# Side-chain replacements in a nanobody directed at a HigA2-like protein

The target was a HigA2-like helix-turn-helix domain-containing protein from Vibrio.

Target sequence: MNDEKIKQELQKIIKNEYDCSKLVQREFAELLCKKQSRLCGILNNSIGTISISSLLDLVIKIGWKVETKSNSTSRYGFTLKRDSEKYREWKKGVAKMKRLRTAKTT

Starting nanobody (numbered sequentially along the chain, as is the target): QVQLVESGGGLVQAGGSLRLSCAASRSSSNILIMGWYRQAPGKQRELVADILLSLGTNYADSVKGRFTIARDNAKNTAYLQMNSLKPEDTAVYYCNAQRGLDPEDALWGQGTQVTVSS

A model of the two together, with the target as the first chain:
Amino acid sequence: MNDEKIKQELQKIIKNEYDCSKLVQREFAELLCKKQSRLCGILNNSIGTISISSLLDLVIKIGWKVETKSNSTSRYGFTLKRDSEKYREWKKGVAKMKRLRTAKTT
Amino acid sequence: QVQLVESGGGLVQAGGSLRLSCAASRSSSNILIMGWYRQAPGKQRELVADILLSLGTNYADSVKGRFTIARDNAKNTAYLQMNSLKPEDTAVYYCNAQRGLDPEDALWGQGTQVTVSS
């Protein structure tokens, strides 16, 4: 039960960045180095088989840093903090993907 | 339109406590990050604390261990519990809400005065 709550919150971070990026699913998946079908499941909240570790990998690429809580009784003793440098790298990737879209269609 | 409604400031003696509240005006907003910044006279605005959903908190070093941020996601409301207040905590405290990591998308509250007398 707590695992599903954590997955839902990680999924919401990913979905909000997808919405903000203005990329299509294929482009967003390519930037995350994931298959589009895998991303589609994450964005539609239709897959309970996706691990917390896999979701954490994605939020790290978007610009979050995982930090462990000390002496936590939580089953998942971690927090997320901003990683501004990684976020700038991510935004550069988003911009590059949009330039490639334009170059292909002209 | 999403607006932030702040409450809970005031005057308190050193060592005392206050609790700030900040509520987003629409319950269905997609706000990921809520928090507080503060600005003392003649100083730049600084982050005090923020919280990402229920996953992560961030605190300024000067307030760690004394302040606690919490969030009721169902009400889109954040709370800042301020304990062991010091005169140097005196400032205007501004609620801040964000969809993501881009600071230009932030919403700001009107500010609430916190004054800590010695």

All structures and binding changes described here were predicted by computation, and none was measured.

## 1. D50→K/L55→F

In the binder's CDR2, D50 formed a salt bridge with target R82, and L55 lay against target E9 and L80. Computationally, the candidate carrying D50→K/L55→F bound unfavorably compared with the starting design. It could not be placed reliably on the target. Lysine might have been repelled by R82, or phenylalanine might have fitted poorly, but their effects were not separated.

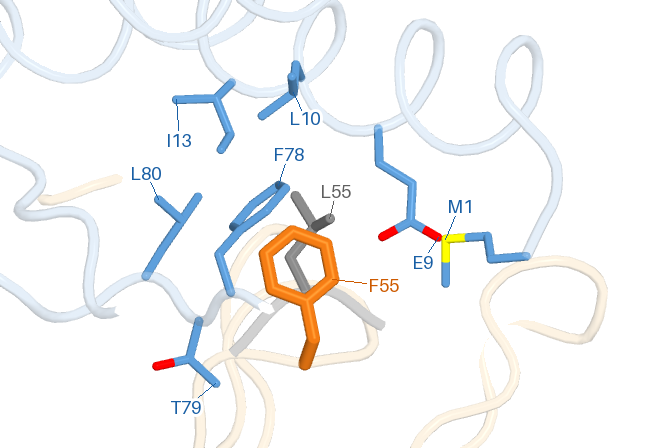
L55→F near target E9, L10, F78 and L80, with the old side chain in gray, the new one in orange and target residues in blue. Throughout, dashed lines are the polar contacts of just the one model drawn; a bond that most other predictions lack is treated as absent in the text.

## 2. L32→Y/T57→W

Binder L32, in CDR1, rested on target K12 and N16, whereas T57, in CDR2, had no consistent partner. Introduced together, L32→Y/T57→W compromised the predicted affinity. The binding geometry was uncertain, and either aromatic ring could have been hard to accommodate. The starting design remained the current lead.

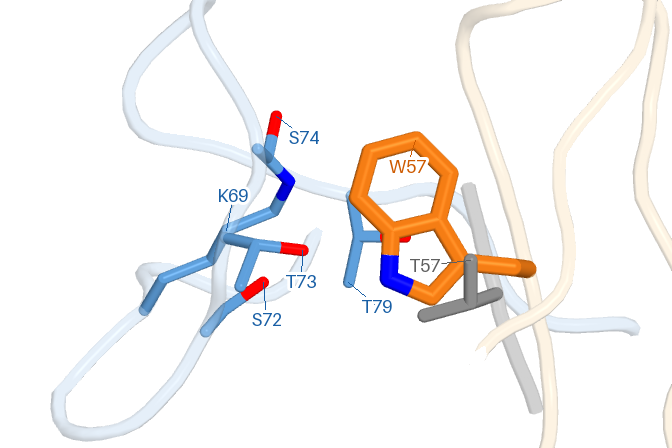
T57→W with target K69, S72, T73, S74 and T79.

## 3. L53→R

Binder L53, in CDR2, packed against E9 and K12 on a target helix. Upon L53→R, the complex was predicted to form less readily than with the current lead. No dependable pose emerged. Although arginine could in principle pair with E9, it would also bring positive charge toward K12, and leucine probably suited the aliphatic stems of these residues better.

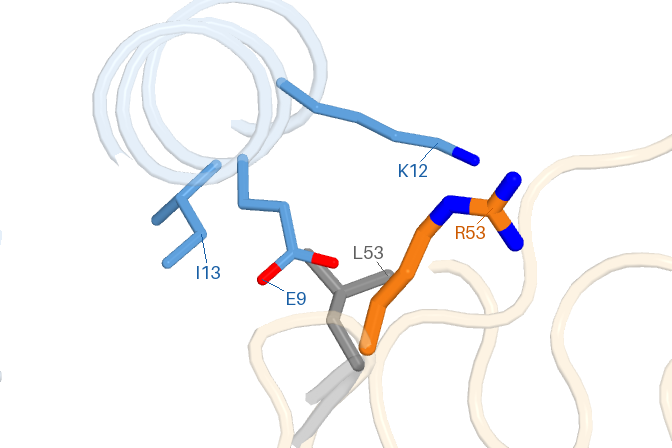
L53→R, laid onto the earlier design's pose, with target E9, K12 and I13.

## 4. R99→H

In the binder's CDR3, R99 only grazed target N16 and C20. Computationally, the candidate carrying R99→H bound favorably compared with the current lead, and took its place. H99 packed against both residues, made a backbone hydrogen bond to N16 and hydrogen-bonded to target D19. Binder N30 also gained hydrogen bonds to target K12 and N16. The compact, polar ring seemingly settled against this surface more easily than the long arginine had.

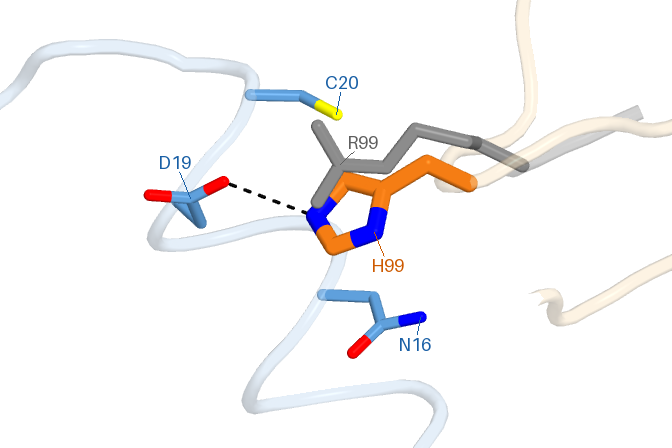
R99→H with target N16, D19 and C20.

## 5. T57→S

Binder T57 made only marginal contact with target T79 in the current lead. The replacement T57→S severely compromised the predicted affinity and left the pose unresolved. So slight a contact did not explain this result, although threonine's branched side chain may have helped to hold CDR2 in shape.

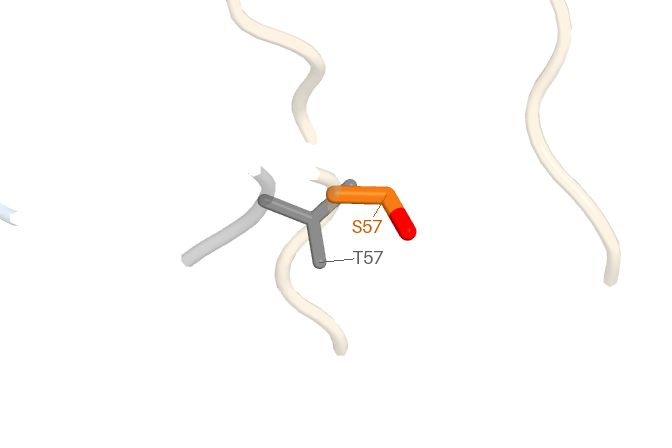
T57→S, with no target residue close enough to be drawn.

## 6. G56→V

Binder G56, also in CDR2, brushed target T79 and L80. Upon G56→V, the modelled complex formed far less readily than with the current lead, and no credible arrangement was found. Glycine permits backbone angles that valine disfavors, so the replacement may have distorted the loop or crowded the adjacent target strand.

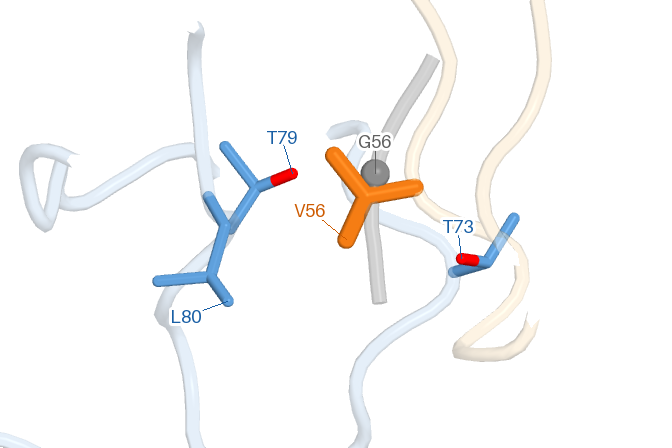
G56→V, laid onto the earlier design's pose, with target T73, T79 and L80.

## 7. L32→I/L55→V

In the current lead, binder L32 contacted target K12 and I13. Binder L55 packed against target E9 and L80, while its backbone hydrogen-bonded to T79 and L80. Computationally, the candidate carrying L32→I/L55→V bound very unfavorably by comparison. Its placement was uncertain. Both replacements preserved hydrophobicity but moved the branch point next to the backbone, suggesting that shape mattered at one or both sites.

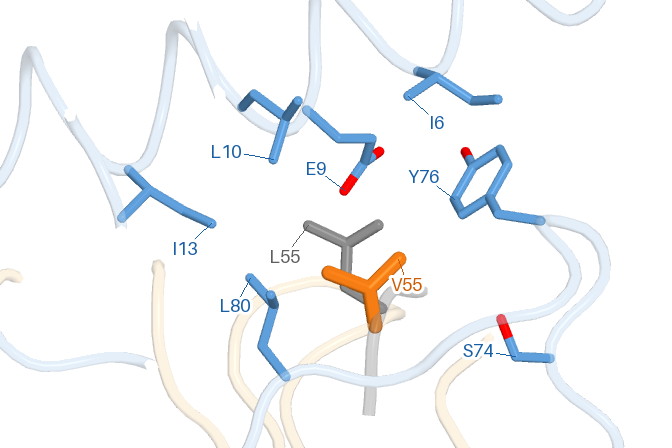
L55→V with target I6, E9, L10, I13 and L80.

## 8. D50→E

Binder D50 still held its salt bridge with target R82. Introduced into the current lead, D50→E improved the predicted affinity and was carried forward alongside H99. E50 kept the bridge, binder Q98 gained a hydrogen bond to R82, and binder L101 packed against target G63, although the hydrogen bonds that N30 had acquired were lost. The extra methylene plausibly let the charges pair in a geometry that also suited CDR3.

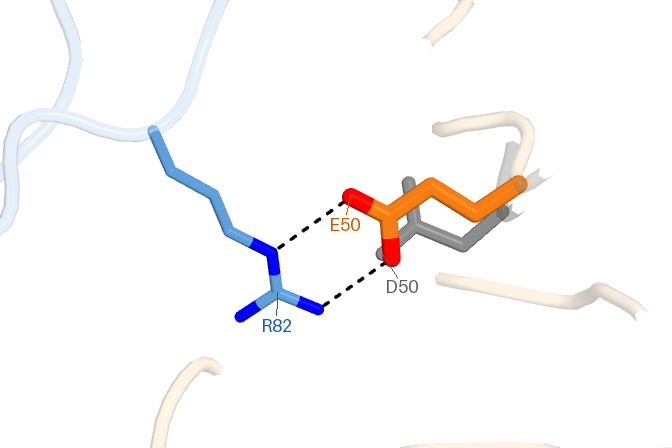
D50→E with target R82.

## 9. L101→D

Binder L101, in CDR3, lay among target G63, W64, R82 and Y87. Upon L101→D, the complex was predicted to form much less readily than with the current lead. No reliable pose was obtained. Despite the proximity of R82, a carboxylate was probably costly to bury beside aromatic rings and near the acidic target residue E17.

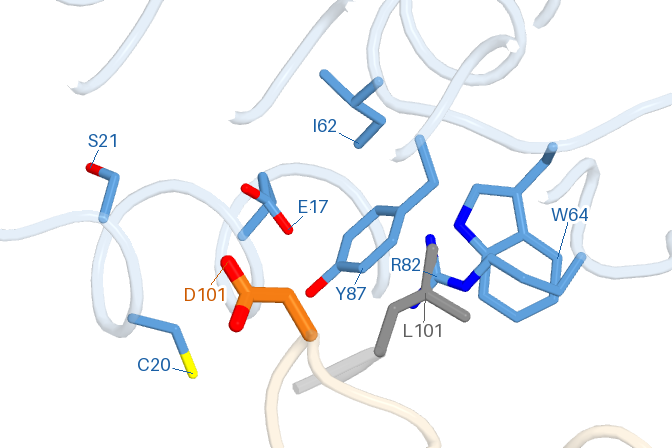
L101→D with target E17, I62, W64, R82 and Y87.

## 10. S54→T

Binder S54, in CDR2, touched target M1 and hydrogen-bonded to target E9 through both backbone and side chain. Computationally, the candidate carrying S54→T bound far less favorably than the current lead. T54 retained the bonds to E9 but not the M1 contact, and binder L53 gained packing against target I13. These modest changes hardly accounted for so large a decline, though the site may have had little room beyond serine.

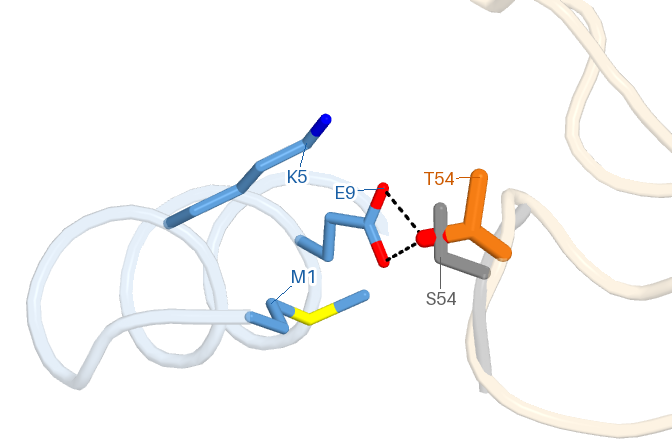
S54→T with target M1, K5 and E9.

## 11. L55→W

In the current lead, binder L55 nestled among target E9, L10, F78 and L80 and shared a main-chain hydrogen bond with L80. Introduced alone, L55→W greatly compromised the predicted affinity, and the pose could not be established. The indole was probably too large to enter this mostly hydrophobic site while the backbone stayed paired with the target strand.

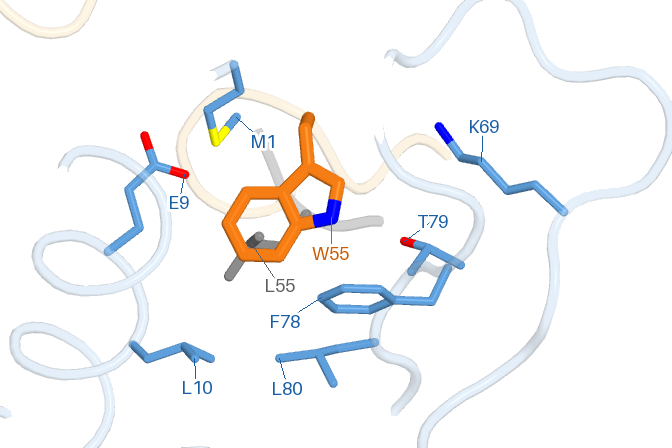
L55→W with target E9, L10, F78, T79 and L80.

## 12. L32→Q

Binder L32 covered target K12, I13 and N16. Upon L32→Q, the modelled complex formed far less readily than with the current lead, and its geometry was indeterminate. An amide might have partnered N16, but it was presumably a poor substitute for leucine over I13 and the stem of K12.

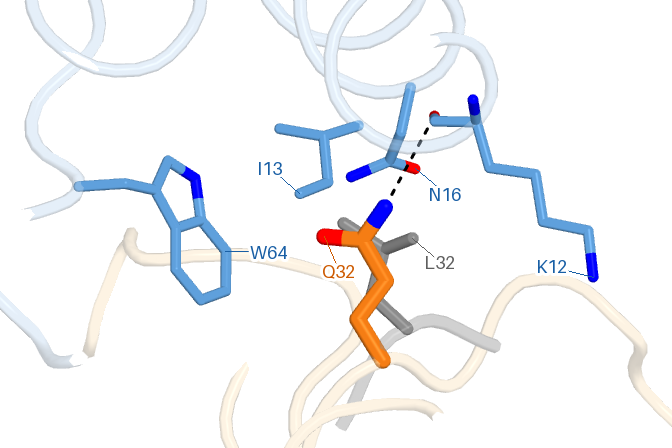
L32→Q with target K12, I13, N16 and W64.

## 13. L55→M/L101→K

Binder L55 occupied the site formed by target E9, L10, F78 and L80, and binder L101 contacted target G63, W64, R82 and Y87. Computationally, the candidate carrying L55→M/L101→K bound very unfavorably compared with the current lead. No trustworthy pose resulted. Flexible methionine may have filled its site less snugly, or lysine may have been ill suited to the other, but neither was tested alone.

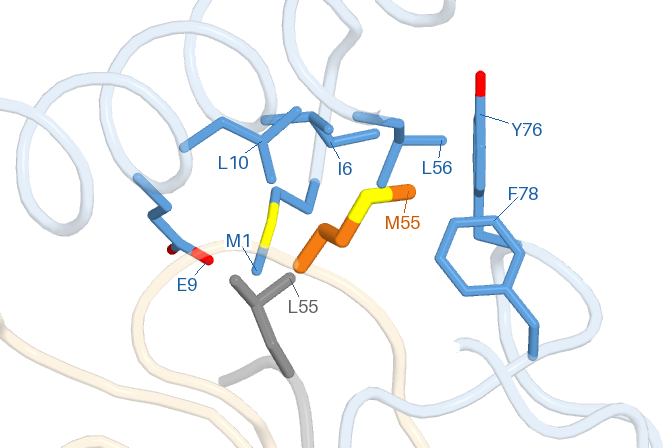
L55→M with target M1, I6, E9, L10 and F78.

## 14. S54→K

Binder S54 remained against target M1, with its hydroxyl and backbone bonded to target E9. The replacement S54→K sharply compromised the predicted affinity relative to the current lead. K54 kept the backbone bond and packed against E9 without forming a salt bridge, and the side-chain hydrogen bond and M1 contact disappeared. Binder T57 gained a backbone hydrogen bond to target K81, while L55 lost touch with target F78. As with threonine, a larger residue may have shifted CDR2 from its preferred position.

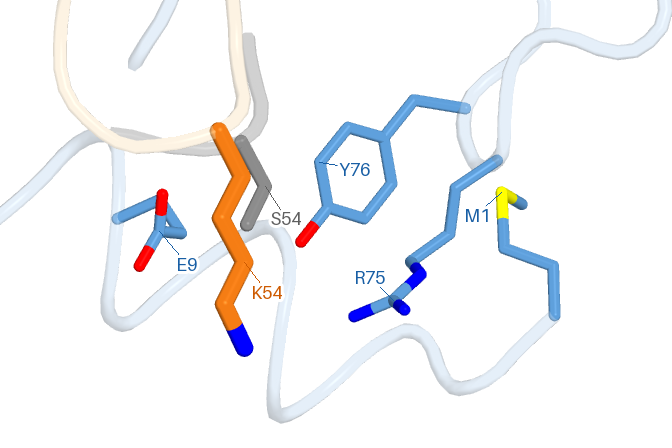
S54→K with target M1, E9, R75 and Y76.

## 15. L55→W/D105→S

Binder L55 packed against target E9, L10, F78 and L80 and paired with the L80 backbone, whereas D105, in CDR3, made no persistent contact. Upon L55→W/D105→S, the complex was predicted to form far less readily than with the current lead.

W55 reached the same residues as well as target M1, but lacked the main-chain bond, and S105 remained unengaged. The binder also lost the N30 backbone bond to target N16 and the packing of L32 on target I13 and of S54 on M1. Because L55→W alone had fared similarly, tryptophan was the likely cause, perhaps by wedging the surfaces apart.

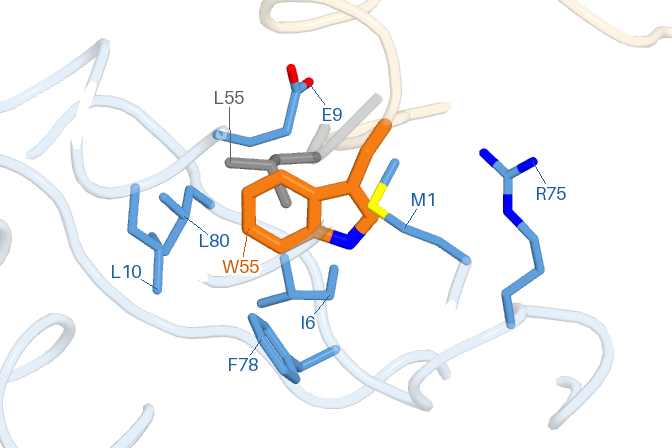
L55→W with target M1, E9, L10, F78 and L80.

## 16. G100→S/L101→R

In the binder's CDR3, G100 had no regular partner, and L101 lay against target G63, W64, R82 and Y87. Computationally, the candidate carrying G100→S/L101→R bound favorably compared with the current lead, and succeeded it.

S100 packed against target C20. R101 maintained packing with W64, R82 and Y87, made a backbone hydrogen bond to target E17, and hydrogen-bonded to the backbones of target G63 and D83. Binder P103 also came against Y87. These additions may have outweighed the repulsion between R101 and nearby R82, although the gain could not be assigned to either replacement.

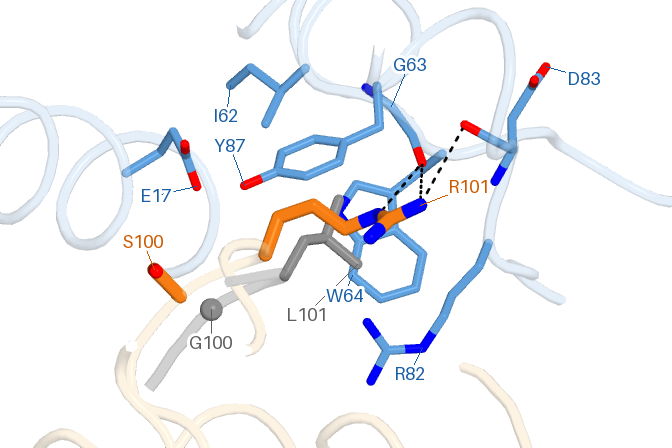
G100→S/L101→R with target E17, G63, W64, R82, D83 and Y87.

## 17. R101→G

Binder R101 packed against target W64, R82 and Y87, close to the like charge of R82, and hydrogen-bonded to E17, G63 and D83. Introduced into the current lead, R101→G roughly conserved the predicted affinity and was not carried forward.

G101 made backbone hydrogen bonds to E17 and R82. Binder E50 gained packing against R82, and D102 took over from P103 against Y87. These adjustments, with relief of the charge repulsion, may have offset the lost side chain. Arginine was thus dispensable in the presence of S100, suggesting that the preceding gain owed something to serine or to the loop's conformation.

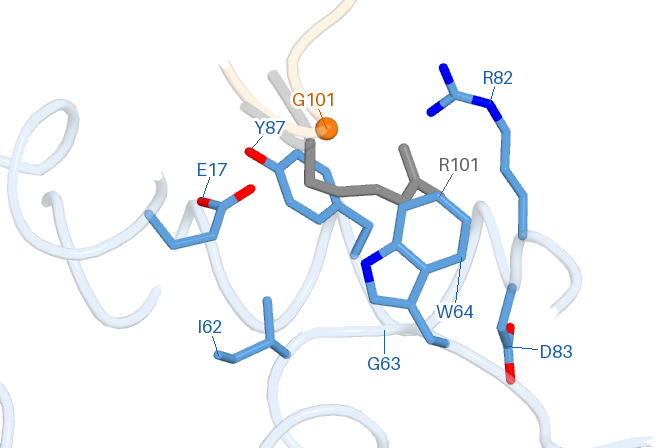
R101→G with target E17, G63, W64, R82, D83 and Y87.

## Requirements of the interface

The best design was candidate 16, which carried D50→E/R99→H/G100→S/L101→R. It had a confidently modelled interface and was predicted to bind far better than the starting nanobody.

Final sequence: QVQLVESGGGLVQAGGSLRLSCAASRSSSNILIMGWYRQAPGKQRELVAEILLSLGTNYADSVKGRFTIARDNAKNTAYLQMNSLKPEDTAVYYCNAQHSRDPEDALWGQGTQVTVSS

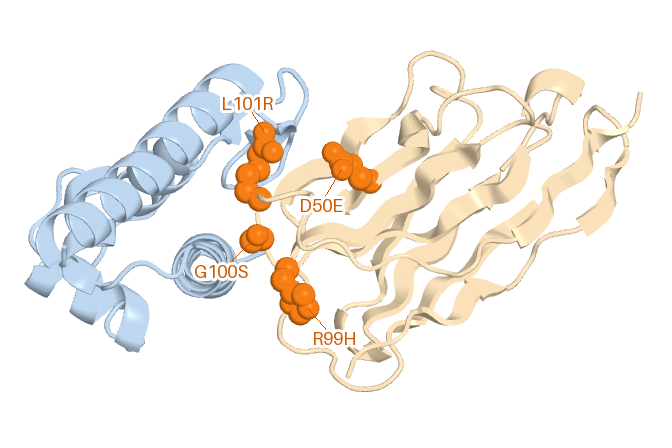
The whole final complex, with the target in pale blue, the binder in pale orange and side chains that differ from the start as orange spheres.

The predictions favored preserving the hydrophobic contacts of CDR1 and CDR2. Leucine was preferred at binder position 32, over target K12, I13 and N16; at 53, against E9 and K12; and at 55, among L10, F78 and L80, where main-chain pairing accompanied the packing. Binder I33 and L52, which were never varied, covered target W64. The predictions also favored a small serine at 54 to bond with target E9, and retention of G56 and T57 despite their sparse contacts.

Predicted gains came from position 50 and CDR3. Glutamate at 50 suited target R82, and histidine at 99 suited the surface around N16 and C20. With serine at 100, either arginine or glycine served at 101, each making a backbone bond to target E17. The unvaried binder residues Q98, D102 and P103 engaged target R82, K91 and Y87, respectively.

The predictions argued against aspartate at 101, glutamine at 32, arginine at 53 and added bulk at 54 to 56. In CDR2, even the conservative S54→T and T57→S were predicted to be costly, so similar chemistry was no assurance of a similar fit.